An antibody Fv against a bacterial cyclodiphosphate synthase

A loop glutamine, set between a proline and a tyrosine, marks the site on 2-C-methyl-D-erythritol 2,4-cyclodiphosphate synthase from Thermodesulfobacteriota where this antibody Fv is modelled. All structures and binding effects described here are computed, and none has been measured.

Target: MNFKVSIGFDLHKLVPGRKLKLCGIEIPFEKGLLGHSDGDVGLHALIDAMLSASGLPDIGTIFSDKDPQYKDIDSIKLLEKTLELVEKKGFKISQIDLTFICDKPKLSPFYEKMKNLLSEKLKIDPSNIGIKAKTTEGLMESLQIEAIACFCLVVLTK

Starting Fv: VH: QVQLVQSGAEVKKPGASVKVSCKASGYTFTDSRMGWFRQAPGQGLEWIGDITIEYDLTNYNEIFKGKATMTADTSTNTAYMELSSLRSEDTAVYYCSRTSEGYNFAYWGQGTLVTVSS VL: DIQMTQRPDSLSASVGDRVTMSCKSSQSLYYDEYAERLWTWYQQKPGQPPKLLIYWASKRESGVPDRFSGSGSGTDFTFTISSLQPEDIATYYCQNAINFEFTFGQGTKVEIK

Here is the predicted structure of the unmutated complex.
């Protein structure tokens, strides 16, 4: 059995006037993530990892924001398209693990919903989906930065 | 120069399938996206789908999902579009078109008339 | 769900006239500098494939005469022929792209009086 392991990453600013979506789940909060799409930093990190592990270019190359076909695309639809590419390469997703860097809001109340949605979309057992969040211990505040980042590890099998 | 040469006209019965070819020359085949379009007699243009050759990345118009299949053969620099379960309303001229660097469909094949009649 | 309306369906004008047609889409929220990339204009003469004229709302494709221009913002885009010539008899189509899909207007047939 062959394994492919890769890490993906994404980072977006928090801004007023946008909904906050993470891993396809709308999170009640006064700010949302700025981006060319819904700004879902969790899904983008996951997609980036899936592409890299399958030997494809990063998310910004294969789904360029300069390409009108992908402009304003819902990140769930990008995830579904990415799964198609992974499967065309003959891979299955064995495990994923997401680590958010997020000072506010608290994400733990939403972990179950996030895992359930990812399990449905990726056709993997929720027990193979890890989600956790870490704070910056005041670093973002001291740098006058409001943002959320996500690292994602993906394990593919053939 | 960029050229897209399509296969010849076809006459088919309802329920059959048709596979239109588009042979490309004058550029690196894997460097572009190939789109497929159709135009029924006296009607406007309709996008069927496209394929980014390098990654085998396909996007289909929702109404053509399950009906159209796009493929490419990099050994012959030829793109294909197969349309199944033909109906009389599928009678149209079918076009292939290659994108330019700006993601715009700038280069077009000559068209392939597909006639579906009983 | 994107709806595209191209106006007019046809027009008739004299050589040298300024000719304008437009497209509107049902969706419009653009947040960055690439919003114009959604709009494209094609010319099609009978028995020929479409010919790309304008991309990114206002950029002319190589070899396209200066009399052809496009402009617009948000959901409303226009195409203008500043001085109509006999060879401009054709049907003109706008195209927009959203959510993996390309949608064409129904076309504007241009004729000479």
């Amino acid at each position: 059995m062959n394994f492919k392991v890769s890490i993906g990453f994404d980072l977006h600013k928090l801004v007023p006037g946008r909904k906050l979506k993470l891993c396809g789940i709308e999170i009640p909060f006064e700010k949302g993530l700025l981006g060319h799409s819904d700004g879902d930093v969790g899904l983008h990190a996951l997609i980036d990892a899936m592409l890299s592990a399958s030997g494809l270019p990063d998310i910004g190359t294969i789904f360029s924001d300069k390409d009108p076909q992908y402009k304003d695309i819902d990140s769930i639809k990008l995830l579904e398209k990415t799964l198609e590419l992974v499967e065309k390469k003959g891979f299955k997703i064995s495990q994923i693990d997401l680590t958010f860097i997020c000072d506010k809001p608290k994400l733990s109340p939403f972990y179950e919903k996030m895992k359930n949605l990812l399990s449905e979309k990726l056709k993997i057992d929720p027990s193979n989906i890890g989600i956790k969040a870490k704070t910056t211990e005041g670093l973002m505040e001291s740098l006058q930065i409001e943002a959320i980042a996500c690292f994602c590890l993906v394990v593919l099998t053939k | 120069q960029v050229q897209l040469v399509q296969s010849g006209a076809e006459v088919k019965k309802p329920g059959a399938s048709v596979k239109v070819s588009c042979k490309a020359s004058g550029y690196t085949f894997t460097d572009s996206r190939m789109g497929w379009f159709r135009q029924a007699p006296g009607q406007g243009l309709e996008w069927i789908g496209d394929i980014t050759i390098e990654y085998d990345l396909t996007n289909y118009n929702e109404i053509f999902k399950g009906k159209a299949t796009m493929t490419a053969d990099t050994s012959t620099n030829t793109a294909y579009m197969e349309l199944s379960s033909l109906r009389s309303e599928d009678t149209a001229v079918y076009y292939c078109s290659r994108t330019s660097e700006g993601y715009n469909f700038a280069y077009w094949g000559q068209g392939t008339l597909v006639t579906v009649s009983s | 769900d994107i709806q595209m309306t191209q106006r007019p369906d046809s027009l008739s004008a004299s050589v040298g006239d300024r000719v304008t047609m437009s497209c509107k889409s049902s969706q419009s929220l653009y947040y960055d500098e690439y919003a114009e990339r959604l709009w494209t204009w094609y010319q099609q003469k009978p028995g020929q494939p479409p010919k790309l004229l304008i991309y990114w709302a206002s950029k002319r494709e190589s070899g396209v005469p200066d009399r052809f221009s496009g402009s617009g913002s948000g959901t409303d885009f226009t195409f203008t022929i500043s001085s109509l010539q006999p060879e401009d008899i054709a049907t003109y189509y706008c195209q927009n792209a959203i959510n993996f899909e390309f949608t064409f207007g129904q076309g504007t047939k241009v004729e000479i009086k």

Numbering is sequential along each chain. Antibody residues carry the prefix VH or VL, and all others belong to the target. In the starting model the glutamine, Q69, forms hydrogen bonds with VH R33, VH D50, VH N59 and VL F100. Beside its loop, CDR-H2 meets a helix bearing K81, L85 and K88. Each mutant is compared with the parent, the best design up to that point.

VH N59Y is predicted to bind much more weakly. The asparagine, in CDR-H2, hydrogen bonds to Q69, Y70 and K81, whereas the tyrosine mutant has no reliable pose. A small amide that both donates and accepts hydrogen bonds probably suits this junction of loop and helix better than a large ring.

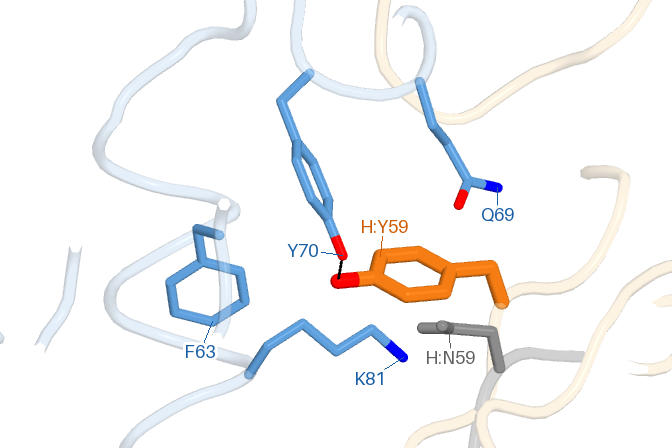
VH N59Y near F63, Q69, Y70 and K81, with the old side chain gray, the new one orange and target residues blue. Dashes in these pictures mark polar contacts in a single prediction; the text counts only contacts that most of the models share.

With VH L57F, predicted binding is far weaker. This CDR-H2 leucine rests against K81 and L85, and the model cannot place the phenylalanine mutant with confidence. Both side chains are hydrophobic, so shape may be the difficulty, though there are no new contacts to show it.

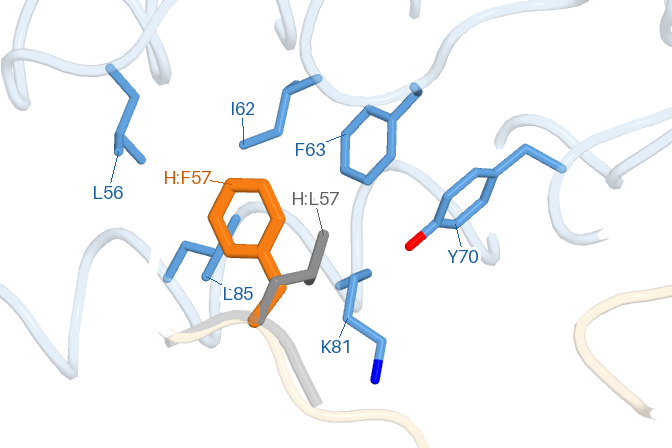
VH L57F laid onto the parent's pose, near I62, F63, Y70, K81 and L85.

VH R33K, in CDR-H1, is predicted to bind more tightly and becomes the parent. Lysine keeps the arginine's salt bridge with D67 and hydrogen bond to Q69, while VH N59 loses its own bond to Q69. The smaller charged group may fit more easily here, but the contacts do not explain the gain.

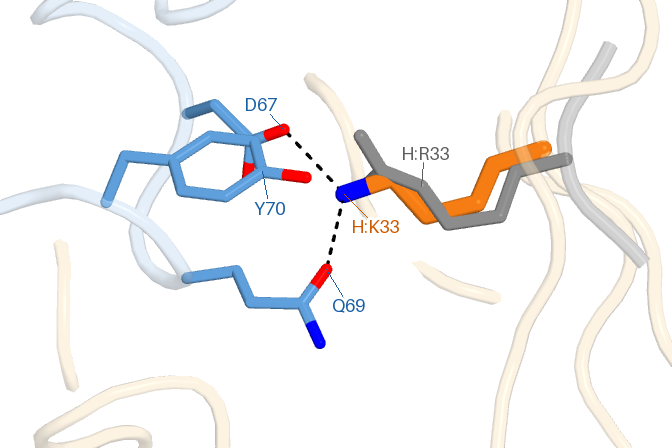
VH R33K with D67, Q69 and Y70.

For VH N59E the prediction is weaker binding. Glutamate forms a salt bridge with K81 and still lies against Q69, but the asparagine's hydrogen bond to Y70 is gone, and VH L57 loses touch with F63. As with tyrosine, a larger side chain seems a poor substitute for the short amide, even with a complementary charge.

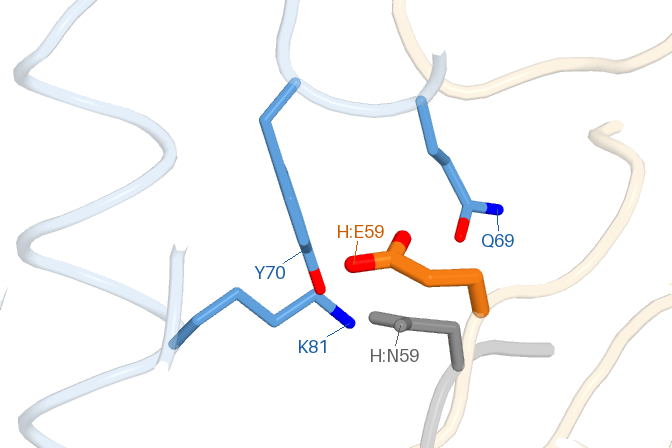
VH N59E with Q69, Y70 and K81.

A mutant combining VL A97I, I98L, N99G and F100L in CDR-L3 is predicted to bind more tightly, and all four changes are carried forward. VL I97 reaches Q69 as well as P68, which the alanine already touched. VL 98 has no steady contact before or after, and glycine gives up the glancing contacts of VL N99. VL L100 keeps a backbone hydrogen bond to Q69 and packs against Y70 and I73, but lacks the phenylalanine's reach to K77, L78 and K81. The loop may sit more comfortably on this smaller footprint, although no single change can be credited.

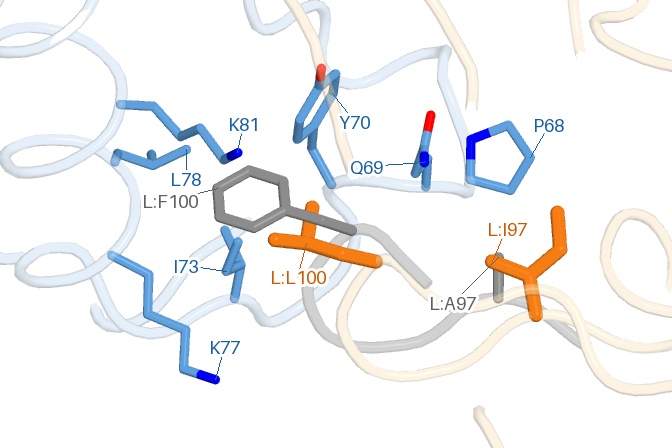
VL F100L and A97I with P68, Q69, Y70, I73, K77, L78 and K81.

VL Y31F, in CDR-L1, is predicted to bind about as tightly as the parent and is not kept. Neither ring has a steady contact with the target, so removing the hydroxyl breaks no bond across the interface. Nearby, VL Y34 gains a contact with K71.

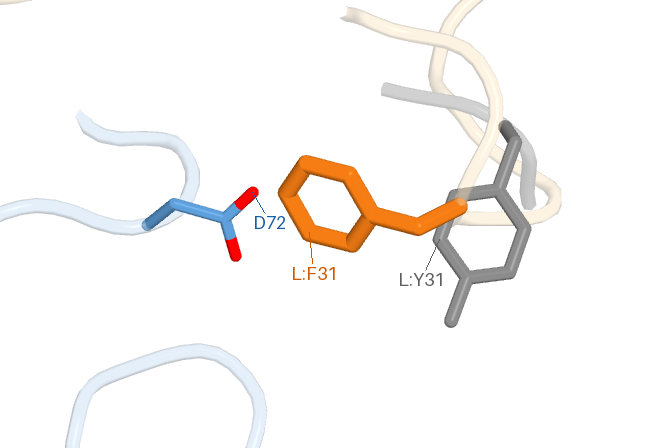
VL Y31F with D72.

Together, VH D50S, VH Y55W, VL D32W and VL L100D are predicted to bind much more weakly. Serine loses the hydrogen bond from VH D50 to Q69. VH W55 adds T61 to the tyrosine's contacts with P57 and I62, and VL W32 loses a faint contact with K71. VL D100 gains salt bridges with K77 and K81 but no longer packs against Y70. Exposed salt bridges may repay little of the lost hydrogen bond and packing, though the four effects cannot be separated.

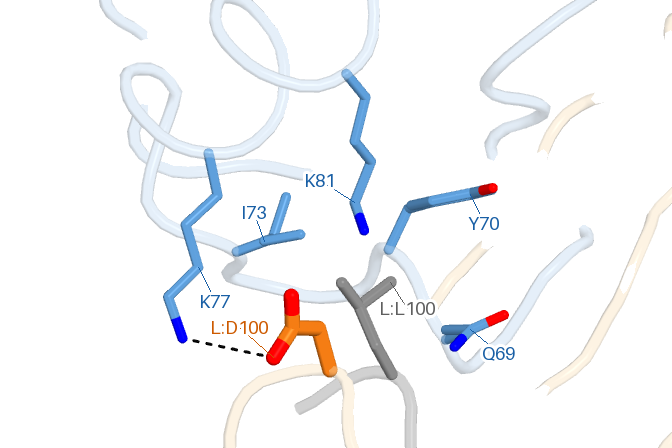
VL L100D with Q69, Y70, I73, K77 and K81.

Pairing VH L57Y with VL R37Q gives weaker predicted binding. The tyrosine adds Y70 to the leucine's contacts with F63, K81 and L85, while glutamine in CDR-L1 loses the arginine's slight touch on P68. Beside the new ring, VH T58 loses its backbone hydrogen bond to K81 and VH D56 stops packing against K88. A ring can therefore be accommodated, but perhaps only by shifting CDR-H2, and the VL change may also contribute.

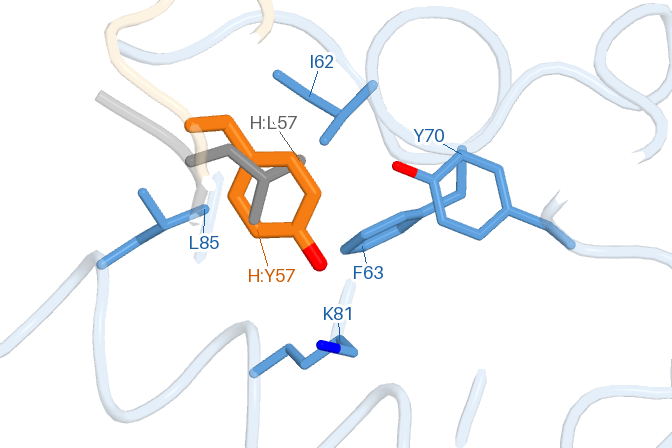
VH L57Y with I62, F63, Y70, K81 and L85.

VL L38A leaves predicted binding essentially unchanged, and the parent stands. This CDR-L1 leucine lies against P68, which alanine does not reach. The contact appears dispensable, perhaps because other residues also cover the proline.

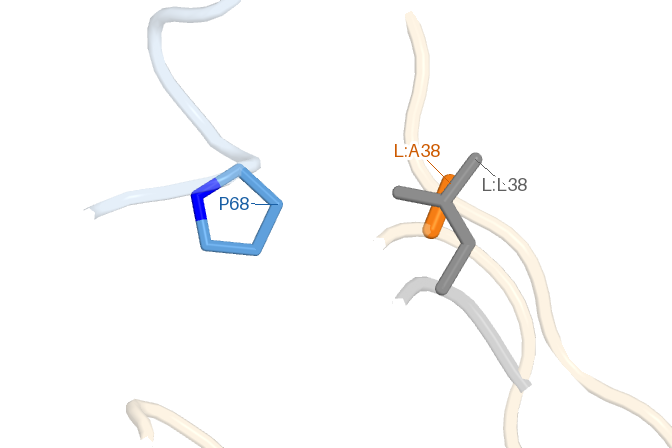
VL L38A with P68.

The mutant carrying VH L57G and VL R37S is predicted to bind about as well as the parent and is set aside. Glycine only grazes L85, giving up the leucine's packing, and serine makes no steady contact. VH T58 again loses its bond to K81, so that loss alone is unlikely to explain the tyrosine result. Meanwhile VH N59 regains its hydrogen bond to Q69, and VL Y31 bonds to the backbone of D65. Unless these gains mask a cost, VH 57 tolerates losing its side chain better than gaining a ring.

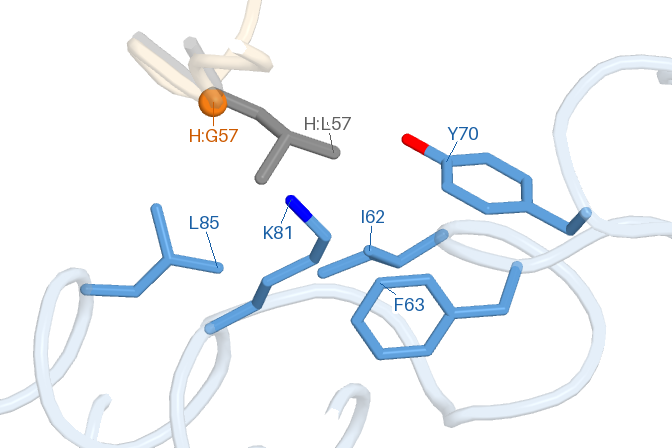
VH L57G with I62, F63, Y70, K81 and L85.

VH Y55F with VL F102L is predicted to bind more weakly. Phenylalanine at VH 55 preserves the packing on P57 and I62, although neighboring VH D56 no longer packs against K88. In CDR-L3, leucine only brushes Q69, where VL F102 lay against it. Losing that cover for the glutamine is a plausible cause, but the missing hydroxyl cannot be excluded.

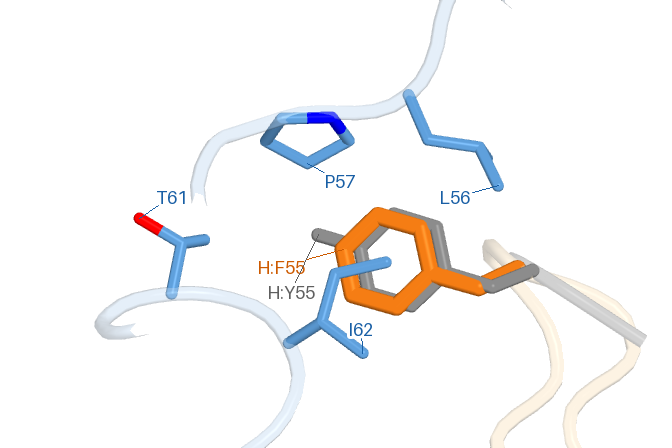
VH Y55F with L56, P57, T61 and I62.

Predicted binding falls sharply with VH L57D and VL Y30D. The mutant has no trustworthy pose. In the parent, VL Y30 makes no steady target contact, while VH L57 lies against F63, K81 and L85. A carboxylate would be costly to bury on that largely nonpolar patch, a cost glycine avoids, though the second aspartate could also disturb CDR-L1.

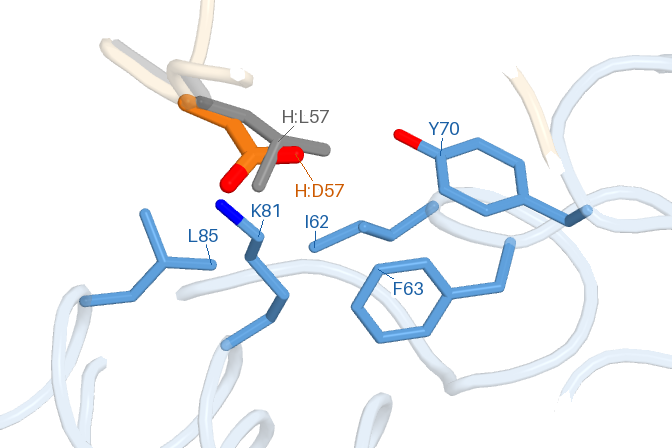
VH L57D laid onto the parent's pose, near I62, F63, Y70, K81 and L85.

VL R37Y with VL L38A is predicted to bind more tightly, making this the new parent. Both old side chains touched P68, the arginine only lightly, and neither new one has a steady target contact. Since VL L38A alone was neutral, the tyrosine is implicated, by itself or together with the alanine. VH N59 bonds to Q69 again and VL Y31 to the D65 backbone, but both bonds also appeared in the mutants with glutamine or serine at VL 37, which did not improve. An indirect effect on the shape of CDR-L1 is possible; the contacts leave the cause open.

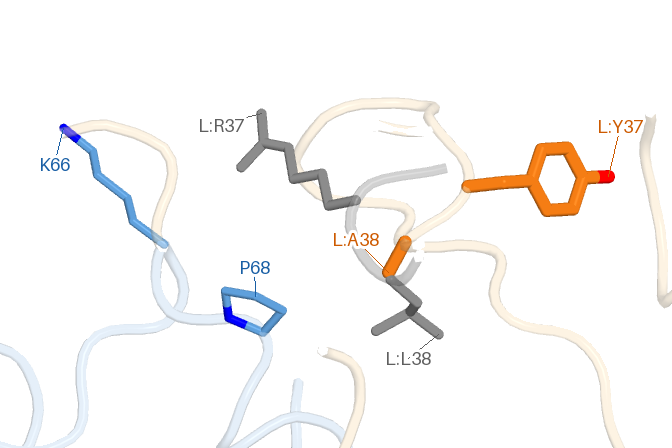
VL L38A and R37Y with K66 and P68.

VL E33H makes no appreciable difference to predicted binding and is not adopted. This CDR-L1 glutamate lies against D65, close to a like charge. Histidine removes that pairing and touches both D65 and K66, while VL Y31 loses its contact with K66. Either the repulsion is mild or the effects offset each other.

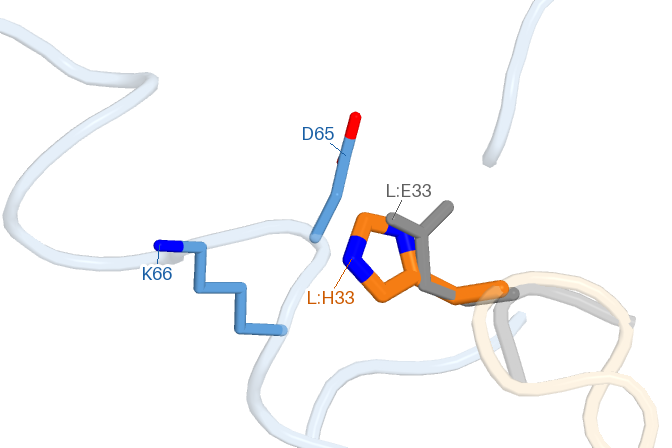
VL E33H with D65 and K66.

The double change VH Y55R and D56E is predicted to bind far more weakly. Arginine keeps the tyrosine's contact with P57 but loses I62. Glutamate retains the backbone hydrogen bond to K88, yet loses the aspartate's salt bridge and packing there. A ring probably suits the nonpolar patch better than a charged chain, and the shorter acid seems better placed for the lysine, but either change could dominate.

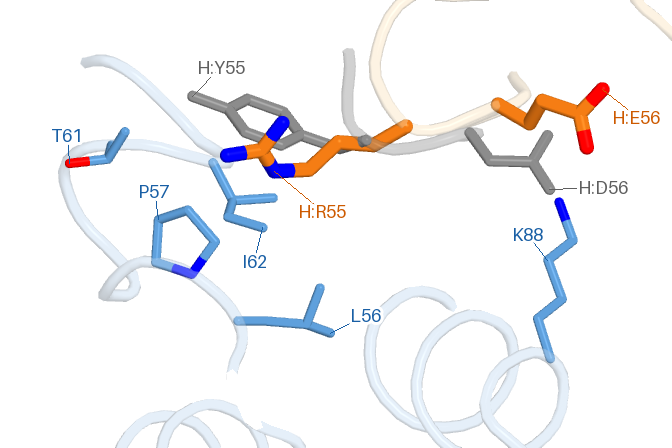
VH Y55R and D56E with L56, P57, T61, I62 and K88.

Made on the present parent, VL Y31F is again predicted to bind about equally well and is not kept. The tyrosine now hydrogen bonds to the target at D65 and D67, and packs against K66, D67, P68 and K71. Phenylalanine keeps the packing and loses the bonds, which suggests that the hydroxyl gains little by exchanging water for these partners.

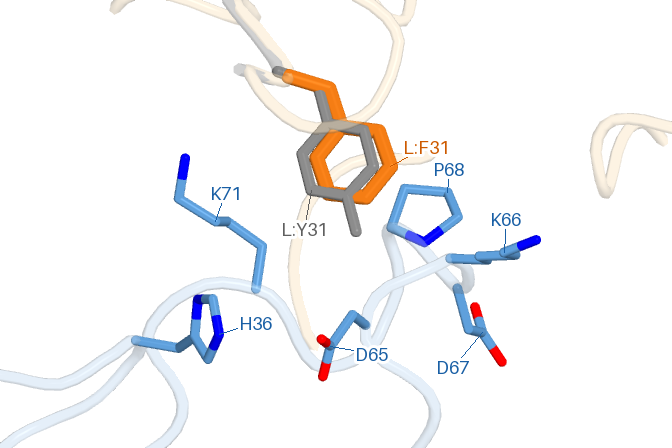
VL Y31F with H36, D65, K66, D67, P68 and K71.

The best design carries VH R33K and VL R37Y, L38A, A97I, I98L, N99G and F100L. It is predicted to bind far more tightly than the starting Fv, with a confidently modelled interface. In that model VL L98 packs against P68 and K71, and VL G99 makes a backbone hydrogen bond with P68.

Final Fv: VH: QVQLVQSGAEVKKPGASVKVSCKASGYTFTDSKMGWFRQAPGQGLEWIGDITIEYDLTNYNEIFKGKATMTADTSTNTAYMELSSLRSEDTAVYYCSRTSEGYNFAYWGQGTLVTVSS VL: DIQMTQRPDSLSASVGDRVTMSCKSSQSLYYDEYAEYAWTWYQQKPGQPPKLLIYWASKRESGVPDRFSGSGSGTDFTFTISSLQPEDIATYYCQNILGLEFTFGQGTKVEIK

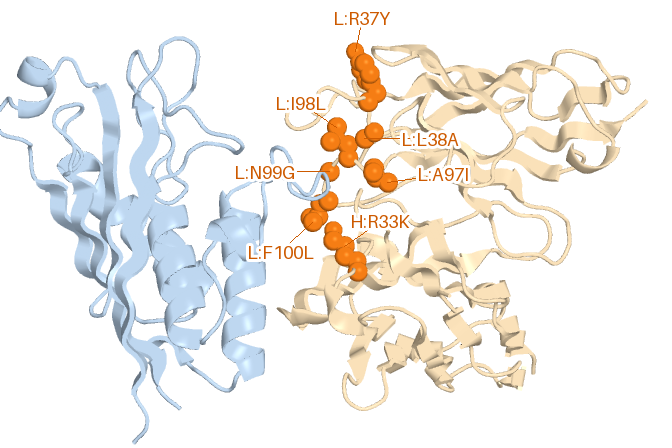
The final complex, with the target pale blue, the Fv pale orange and side chains that differ from the start as orange spheres.

The predictions favor a binder built around Q69, with lysine at VH 33 also pairing with D67, aspartate at VH 50, and asparagine at VH 59 linking the glutamine to Y70 and K81. Nonpolar side chains complete this center: VL I97 and L98 on P68, VL L100 on Y70 and I73, and VL F102 on Q69. At the edges, the favored design sets VH Y55 against P57 and I62, VH D56 against K88, and a ring at VL 31 along the K66 to K71 stretch, with or without its hydroxyl. Several of these preferences rest on combined changes, as does the benefit of tyrosine at VL 37 beside a small VL 38.

The predictions argue against larger residues at VH 59, a ring or an acid at VH 57, and trading nonpolar packing for charge at VH 55 or VL 100. On this surface, a new salt bridge or an extra contact is not enough to expect tighter binding.